# Two helices against a putative endonuclease domain

The target is a putative restriction endonuclease domain-containing protein from Streptomycetaceae, and the sequence shown may be one domain of it. Restriction endonucleases are enzymes that cut DNA. The binder is a 63-residue minibinder.

Target sequence: MTPKSEAPADMTVEEFEQIARTAPETVRLEYLNGKIEGKPVPDGNHDEIIAWLMRMCIQHRPDLWLYPERGLKVEKYRKGRARPDGVLAPVQHFEGMGEWSEPEGVLMVAEVTSHDWDTHQRDRVEKGRGYAAAGIPVYLLIDRQAGSFIVYTEPEDSGYRSATVRTFGTPIELPEPVRCTIDSAELKRLAG

Starting binder: MTTRELYQIMIALADNSEEFDRFWEEDTGEPIDPDDESPVVETDDELNAFISRFLAYRRRRRR

Structure prediction before any mutation:
Amino acid sequence: MTPKSEAPADMTVEEFEQIARTAPETVRLEYLNGKIEGKPVPDGNHDEIIAWLMRMCIQHRPDLWLYPERGLKVEKYRKGRARPDGVLAPVQHFEGMGEWSEPEGVLMVAEVTSHDWDTHQRDRVEKGRGYAAAGIPVYLLIDRQAGSFIVYTEPEDSGYRSATVRTFGTPIELPEPVRCTIDSAELKRLAG
Amino acid sequence: MTTRELYQIMIALADNSEEFDRFWEEDTGEPIDPDDESPVVETDDELNAFISRFLAYRRRRRR
């Protein structure tokens, strides 16, 4: 019998899922790099940005849907569990699936930073590595404080090979498989 | 995170509420008030450390 002293009393992914299922609305949890991470509670401008992005995605790609807060299995080796602010996939893609889905078939994930919460900038870069390792083709990061967005593409196990940074007001160019260009003029007002 | 919020997530890991109540009192020196809205855990590091202590407590008691 091998004692557990070499593996400290770390939570398993099964234990994380038990905690997440009972979490109150004010506690939004992810399991990344073997650790629990809390997501900031979104403010109204965050919600308006997500709603705006959902509208833009439907207008350009009515065959796709941006699913808010859809749980995904990431970090295959570490059994990560992420809840991106938006998950773009075909309409009805998640029908019949449980709380945490495999990433196959997801075209893009989107994250929106909190306005007053920039202490986790490094963590957002780390989340991108997990999305890339999961094979998600596009990662859109909307940085409210910087007034800019980043389109990450070309996923590899170690991260995305490409990152295009633009200021709000410039077109958001989303390549295959998303294949659309979104006017971002409204982001200037929504960010704040 | 408030005490109430922490209690709600942690009770999912306990065998029963009495197990977690005992751990809380041992760990903090005070009985838990499950309705306390005061902040108790404010960073991810604090949360992960708290969970680790509870899991270690459970392993200690199961031996």

No measured affinities support what follows: structures and outcomes alike are computed.

The site combines a helix (E15, Q18, I19, T22), strand residues (L29 and K35 to G38) and loops (P8 to M11, and A23 to V27). It offers oily side chains such as I19, V27 and I36, acidic ones at E15 and E37, and exposed backbone that can hydrogen-bond.

In the starting model, binder helix 1 lies along the target's I19–V27 stretch, with E5, Q8, I9, A12 and L13 in contact. Binder helix 3 covers the A9–M11 loop and the K35–G38 strand, using D44, L47, N48, I51, S52 and L55.

## Helix 1 at P24 to V27, helix 3 at A9 to I36

The first variant combines Q8→L + L47→M + S52→N + L55→E. It scores far below the starting design, which stays in place. Originally Q8 hydrogen-bonds T22 through its backbone and rests against P24, L47 covers I36, S52's side chain bonds to the backbone of the target's A9, and L55 sits on A9 and M11. The variant yields no trustworthy pose, so its new contacts are unknown. E55 may be a poor fit because it brings negative charge near the target's acidic E15, but four replacements came together.

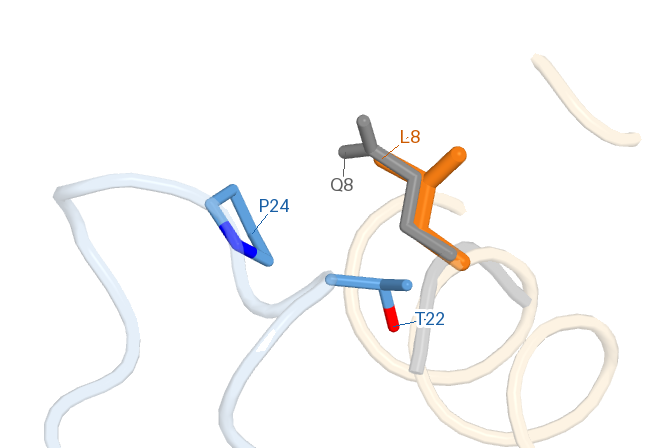
Close-up of Q8→L near the target's T22 and P24, with the variant laid onto the earlier design's pose; the old side chain is gray, the new one orange and target residues blue. These views use one predicted model apiece and draw its polar contacts as dashes; some don't hold up in repeat predictions, and the text doesn't count them.

Next comes R4→W + E5→T + S52→I. Computed binding goes down plainly, and the starting design remains the best. W4 gains contact with the target's V27 and L29, where R4 only grazed P24 and T26. But E5 had touched P24 and V27 and hydrogen-bonded T26, and T5 holds none of these. I52 loses the bond to A9's backbone. The whole pose shifts: R59 gains a salt bridge with E15, while Q8's backbone bond to T22 disappears. Threonine's shorter side chain may explain the loss around position 5.

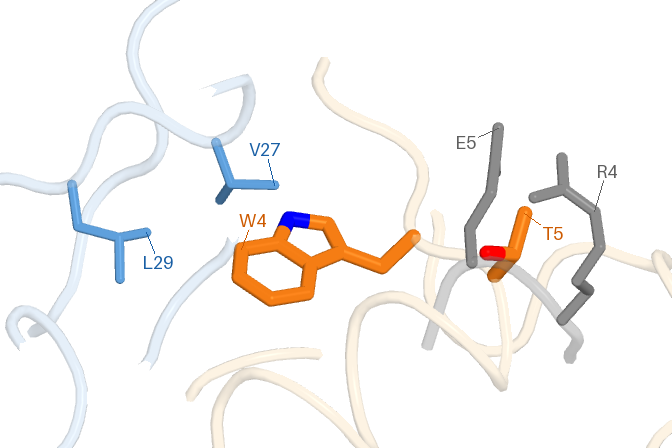
Close-up of R4→W and E5→T near the target's V27 and L29, with the old binder laid onto the new pose.

The variant E5→L + L47→M + L55→I + A56→M scores far below the starting design and is dropped. E5, L47 and L55 have the roles already described, and A56 merely brushes the target's A9. No dependable arrangement emerges for the new side chains. Leucine at position 5 is nonpolar, so its side chain cannot replace E5's hydrogen bond to T26. That is a plausible contribution, not an isolated cause.

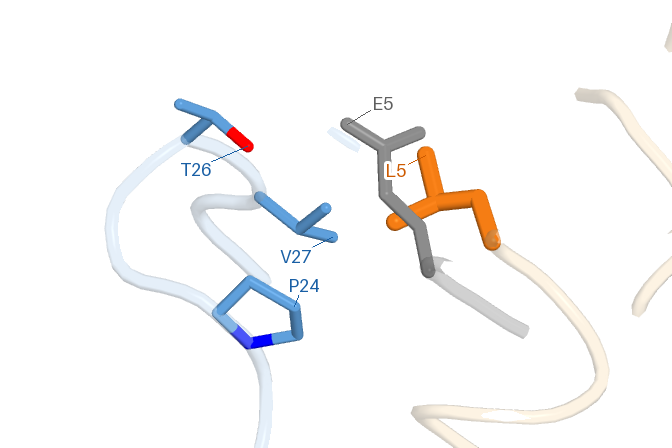
Close-up of E5→L near the target's P24, T26 and V27.

With E5→Q + L47→Q + I51→L, computed binding again goes down plainly, and the starting design holds. Q5 keeps V27 but loses P24 and the bond to T26. Q47 gives up L47's lasting contact with I36, perhaps because a polar side chain suits that oily residue less well. L51 keeps I51's contacts with M11 and I36 and adds I19. The pose moves too, gaining salt bridges from D45 to K35 and from R59 to E15, but losing Q8's contacts with T22 and P24.

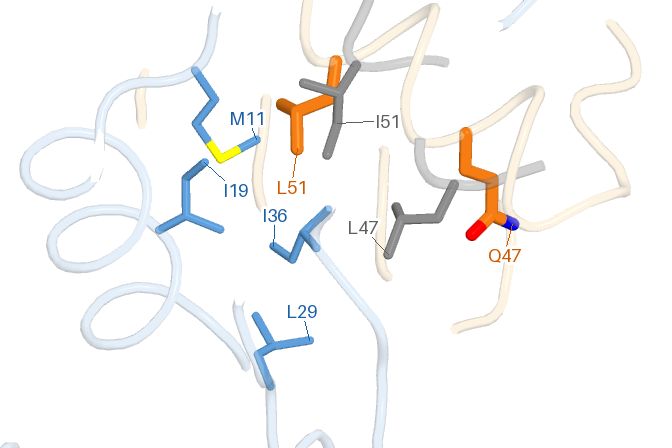
Close-up of L47→Q and I51→L near the target's M11, I19, L29 and I36.

## Around T22, E15 and I36

The variant A12→G + I51→V scores above the starting design and becomes the best design so far. A12 had touched Q18 and T22 with its side chain; G12 instead hydrogen-bonds T22 through its backbone. V51 keeps I36 but gives up M11. Nearby, I9 gains a backbone bond to T22 and contact with L29. Glycine has no side chain, which may let the backbone come closer here, although the pair does not show which replacement matters more.

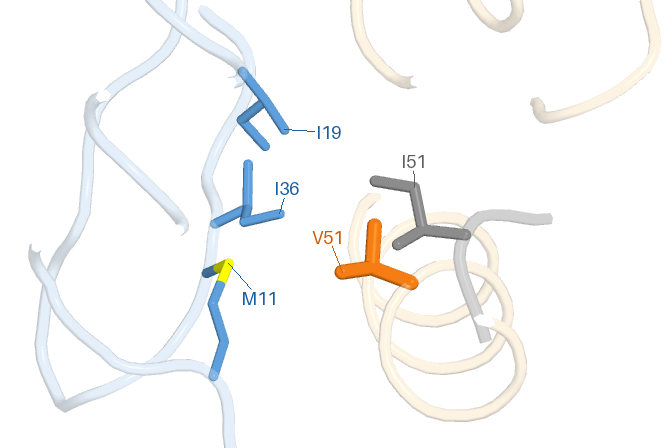
Close-up of I51→V near the target's M11, I19 and I36.

From that design, E5→T + Q8→P + L13→F + R58→I scores far below it, so G12 and V51 carry on without these additions. Before the change, L13 lies against E15, Q18 and I19, and R58 forms a salt bridge with E15. Afterward the model gives no reliable placement. One likely cost is at position 58: isoleucine is uncharged and cannot make that salt bridge. The changes at E5, Q8 and L13 are equally open to suspicion.

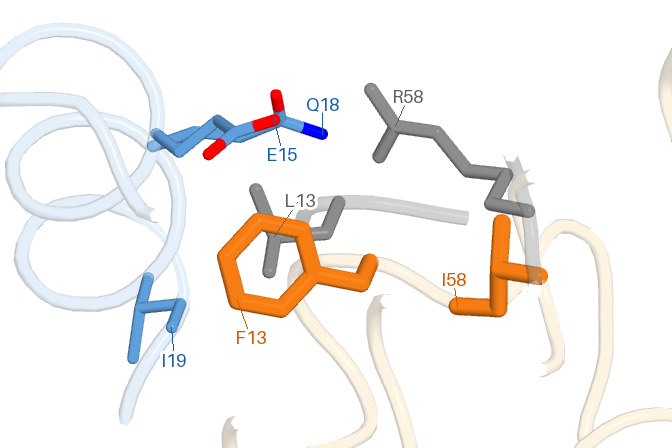
Close-up of L13→F and R58→I near the target's E15, Q18 and I19.

For R4→F + E26→D + N48→P, the result is also far below the best design so far, which is kept. R4 has only glancing contact with P24 and T26, and E26, in binder helix 2, has no lasting contact at all. N48 does more: it touches K35 and I36, and its side chain hydrogen-bonds I36's backbone. The variant's pose cannot be trusted, but proline's nonpolar side chain cannot make that bond, a probable weakness.

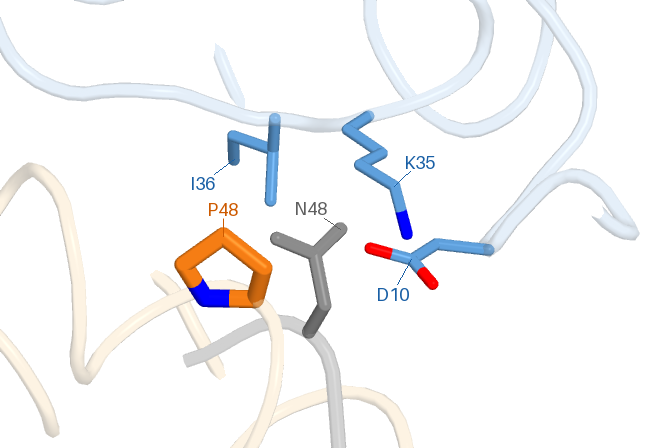
Close-up of N48→P near the target's D10, K35 and I36.

## The P24–T26 loop and the backbone at T22

The pair E5→K + I11→S lowers computed binding plainly, and the best design so far is unchanged. K5 still meets P24 but loses V27 and the hydrogen bond to T26. S11 grazes T22 just as I11 did. Around them, M1 loses V27, while I9 trades L29 for V27. The missing T26 bond is a reasonable suspect, since the contacts at position 11 hardly change.

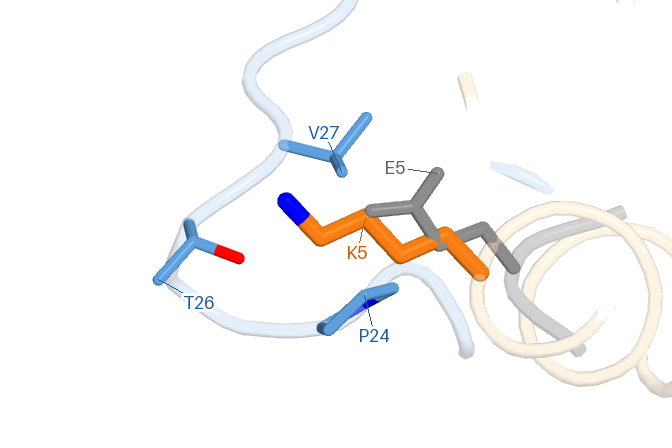
Close-up of E5→K near the target's P24, T26 and V27.

The variant G12→H + S52→T + R59→T scores far below the best design so far and goes no further. G12 had been giving its backbone bond to T22, S52 had no lasting contact in this model, and R59 only skimmed D10. No credible pose replaces the old one. Histidine adds a sizeable side chain where glycine had none, so crowding near T22 is a fair inference, though not a tested one.

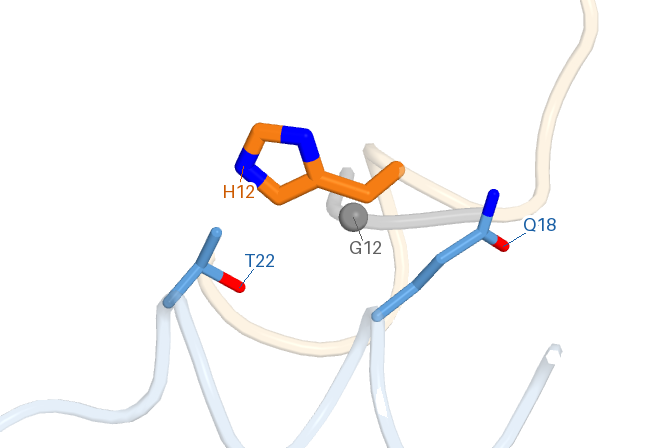
Close-up of G12→H near the target's Q18 and T22.

I9→A + R22→A + R63→Q scores above its parent and is the new best design so far. The binder's A9 keeps I9's backbone bond to T22 and its contact with the target's A23, but loses L29. R22 and R63 have no lasting target contact before or after replacement. Elsewhere M10 gains I19, and V51 trades I36 for M11. The smaller side chain at position 9 appears sufficient for A23, but the contacts do not assign the gain to any one change.

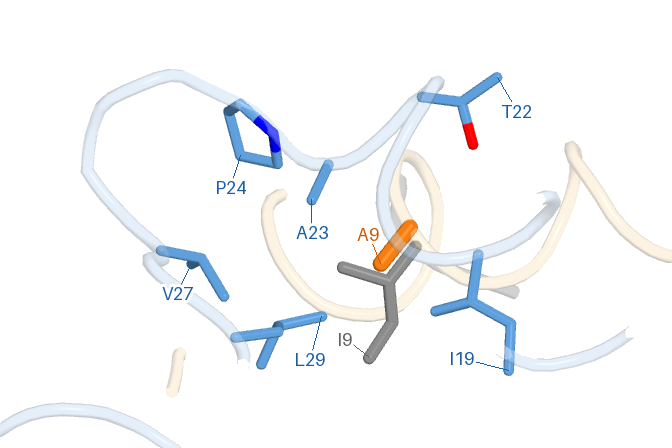
Close-up of I9→A near the target's I19, T22, A23, P24, V27 and L29.

Then comes E5→T + Q8→Y + M10→Y, which scores far below the new best design, so E5, Q8 and M10 remain. T5 keeps only V27, losing P24 and the bond to T26. Y8 preserves Q8's backbone bond to T22 and its contact with P24, and Y10 still covers I19. Farther away, G12 loses its backbone bond to T22, V51 loses I19, and S52 loses its bond to A9's backbone. The contacts at the two tyrosines do not explain so large a fall.

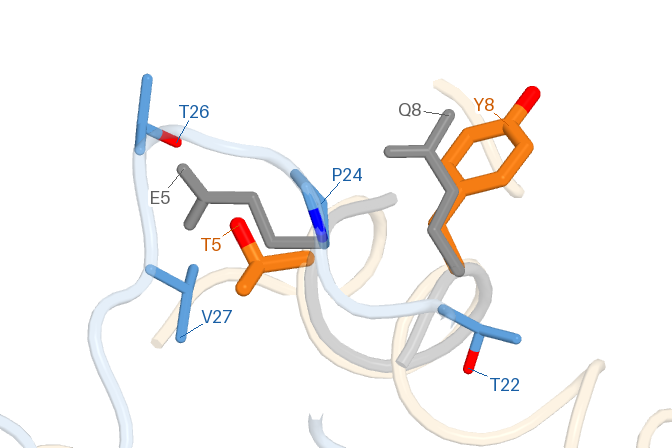
Close-up of E5→T and Q8→Y near the target's T22, P24, T26 and V27.

## From K35 to the A9–E15 stretch

The variant N48→H + R59→K takes computed binding plainly down, leaving the best design so far in place. H48 stays near K35 but loses both I36 and the side-chain bond to I36's backbone. R59 had rested on the target's A9 and bonded to D10's backbone; K59 does neither in a lasting way. S52 also loses its bond at A9. Lysine keeps arginine's positive charge, so charge alone does not seem to secure the contact at position 59.

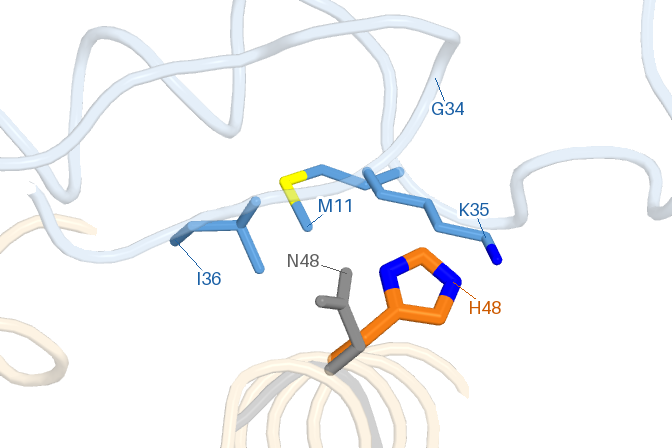
Close-up of N48→H near the target's M11, G34, K35 and I36.

N16→S + D44→N + S52→A + L55→R scores above the previous best and replaces it. D44 had placed a negative charge near the target's E37; N44 removes that charge yet still touches E37 and bonds to G38's backbone. R55 keeps L55's contacts with M11 and E15, then adds a salt bridge to E15 and a side-chain bond to D10's backbone. A52 gives up S52's bond to A9's backbone, and position 16 has no lasting contact either way. The two charge changes plausibly suit this acidic surface, but the gain belongs to the set.

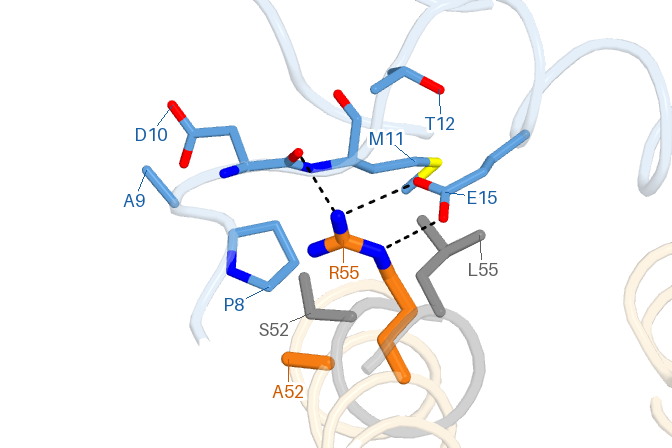
Close-up of S52→A and L55→R near the target's P8, A9, D10, M11, T12 and E15.

## Around A23, I19 and E15

The variant E5→Y + A9→P + L13→V + R59→N scores far below the best design so far and is set aside. There, the binder's A9 bonds to T22 through its backbone and touches A23, L13 covers E15 and I19, and R59 only skims P8. The replacements leave no pose firm enough to interpret. Valine is smaller than leucine and may cover I19 less fully, but it is one of four changes.

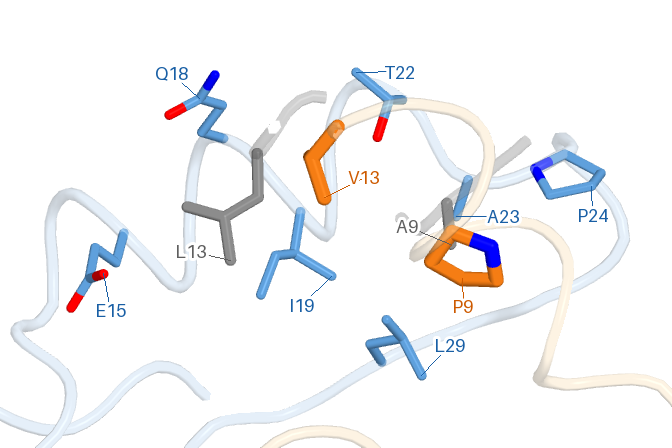
Close-up of A9→P and L13→V near the target's E15, Q18, I19, T22, A23, P24 and L29.

With M1→A + L13→I + V51→A, computed binding goes far down, and the parent design stays. A1 loses M1's contact with V27. A51 only skims M11 and I36, where V51 had rested firmly against M11 and I19. I13, in contrast, keeps E15 and I19 and adds Q18, so its contacts do not account for the fall. The small alanines probably leave too little oily surface at the other two positions.

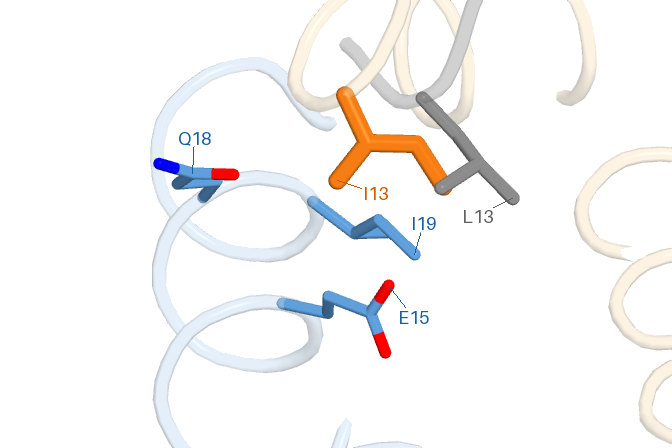
Close-up of L13→I near the target's E15, Q18 and I19.

The variant L13→I + L47→Y + R55→K + R59→N also scores far below the best design so far, and nothing from it is retained. L47 had covered I36, while R55 had joined M11, E15 and D10's backbone. The variant has no pose worth reading in detail. K55 is still positive, so a lost charge there cannot be the explanation. Tyrosine's bulky aromatic ring may suit the space beside I36 poorly.

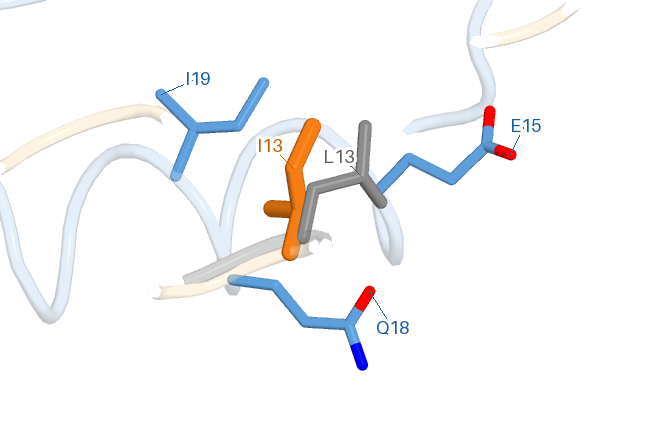
Close-up of L13→I near the target's E15, Q18 and I19, with the variant laid onto the earlier design's pose.

For E5→Q + A9→D + L47→I, the score is far below the best design so far, which again stands. The three original residues serve separate places: E5 at P24 to V27, A9 at T22 and A23, and L47 at I36. Their replacements cannot be placed with confidence. Aspartate puts a charged side chain where a small nonpolar one met the target's A23, a likely mismatch, but the other two changes may also contribute.

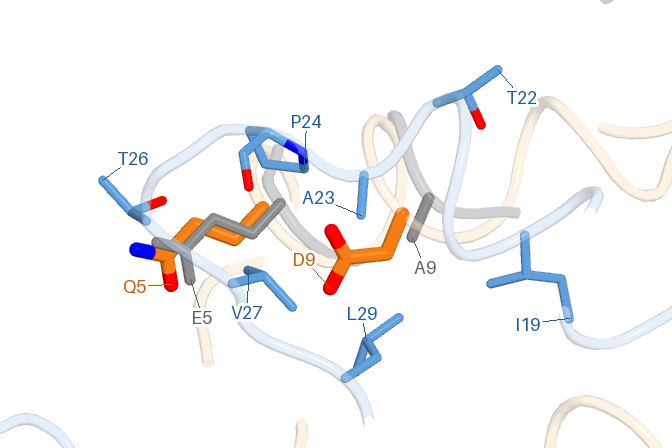
Close-up of E5→Q and A9→D near the target's I19, T22, A23, P24, T26, V27 and L29, with the variant laid onto the earlier design's pose.

The variant Q8→D + M10→Y + L13→I + R59→P scores far below the best design so far and is not adopted. Q8 had met T22 and P24, M10 had covered I19, L13 had touched E15 and I19, and R59 had only skimmed P8. No reliable new contacts can be read. D8 brings a negative charge to a position that had rested against nonpolar P24, which may be unfavorable, but the combination hides each replacement's share.

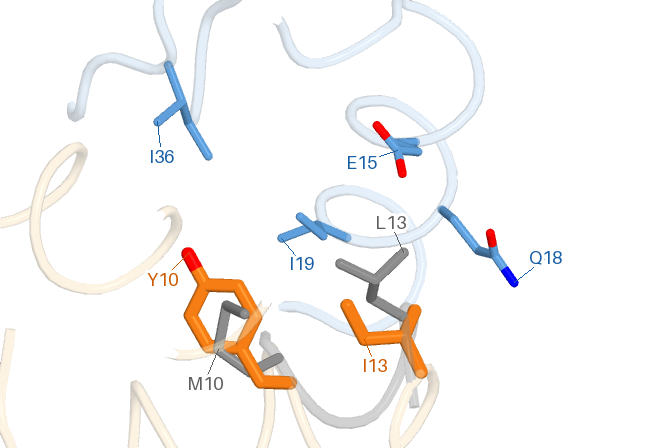
Close-up of M10→Y and L13→I near the target's E15, Q18, I19 and I36.

The overall best is therefore the design carrying I9→A, A12→G, N16→S, R22→A, D44→N, I51→V, S52→A, L55→R and R63→Q. It scores far above the starting design, and its modelled interface is confident.

Final binder: MTTRELYQAMIGLADSSEEFDAFWEEDTGEPIDPDDESPVVETNDELNAFVARFRAYRRRRRQ

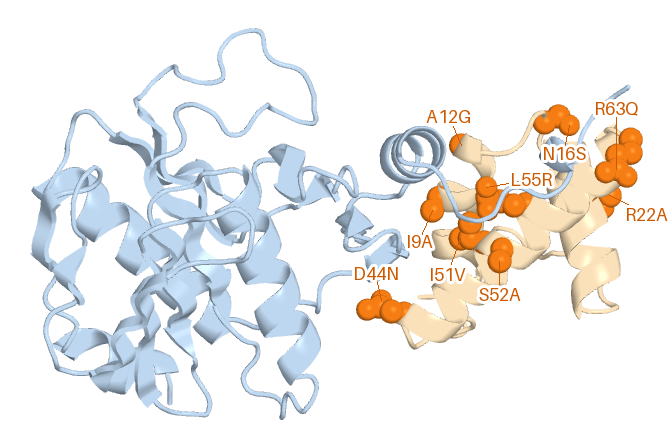
The whole final complex, with the target pale blue, the binder pale orange, and side chains that differ from the start shown as orange spheres.

## What this target wants from a binder

The predictions favor a helix 1 that keeps E5 at P24, T26 and V27. Threonine, leucine, glutamine, lysine and tyrosine all appeared there in variants that fell, and wherever the new pose could be read, the T26 bond was gone. Next to it, the backbone at Q8, A9 and G12 meets T22. Small residues are favored at 9 and 12, where alanine and glycine arrived with gains. L13 belongs against E15 and I19; even isoleucine, which kept those contacts in one model, appeared only in variants that fell.

On helix 3, the predictions favor leucine at 47 for I36 and asparagine at 48 for I36's backbone. Valine at 51 came with a gain, while leucine and alanine there came with losses. Near the acidic residues, neutral N44 and positive R55 are favored, with R55 also reaching D10's backbone. S52's bond to the target's A9 seems dispensable, since alanine replaced it in a variant that rose. R59 is less clear: its contacts vary between models, yet every variant that replaced it fell.

What to avoid follows with similar caution: negative charge facing E15 or E37, bulk at position 12, and proline within the two contacting helices. Proline commonly disrupts helices, and each variant that introduced it there lost its reliable pose. Because every variant changed several residues at once, these are preferences to test one at a time.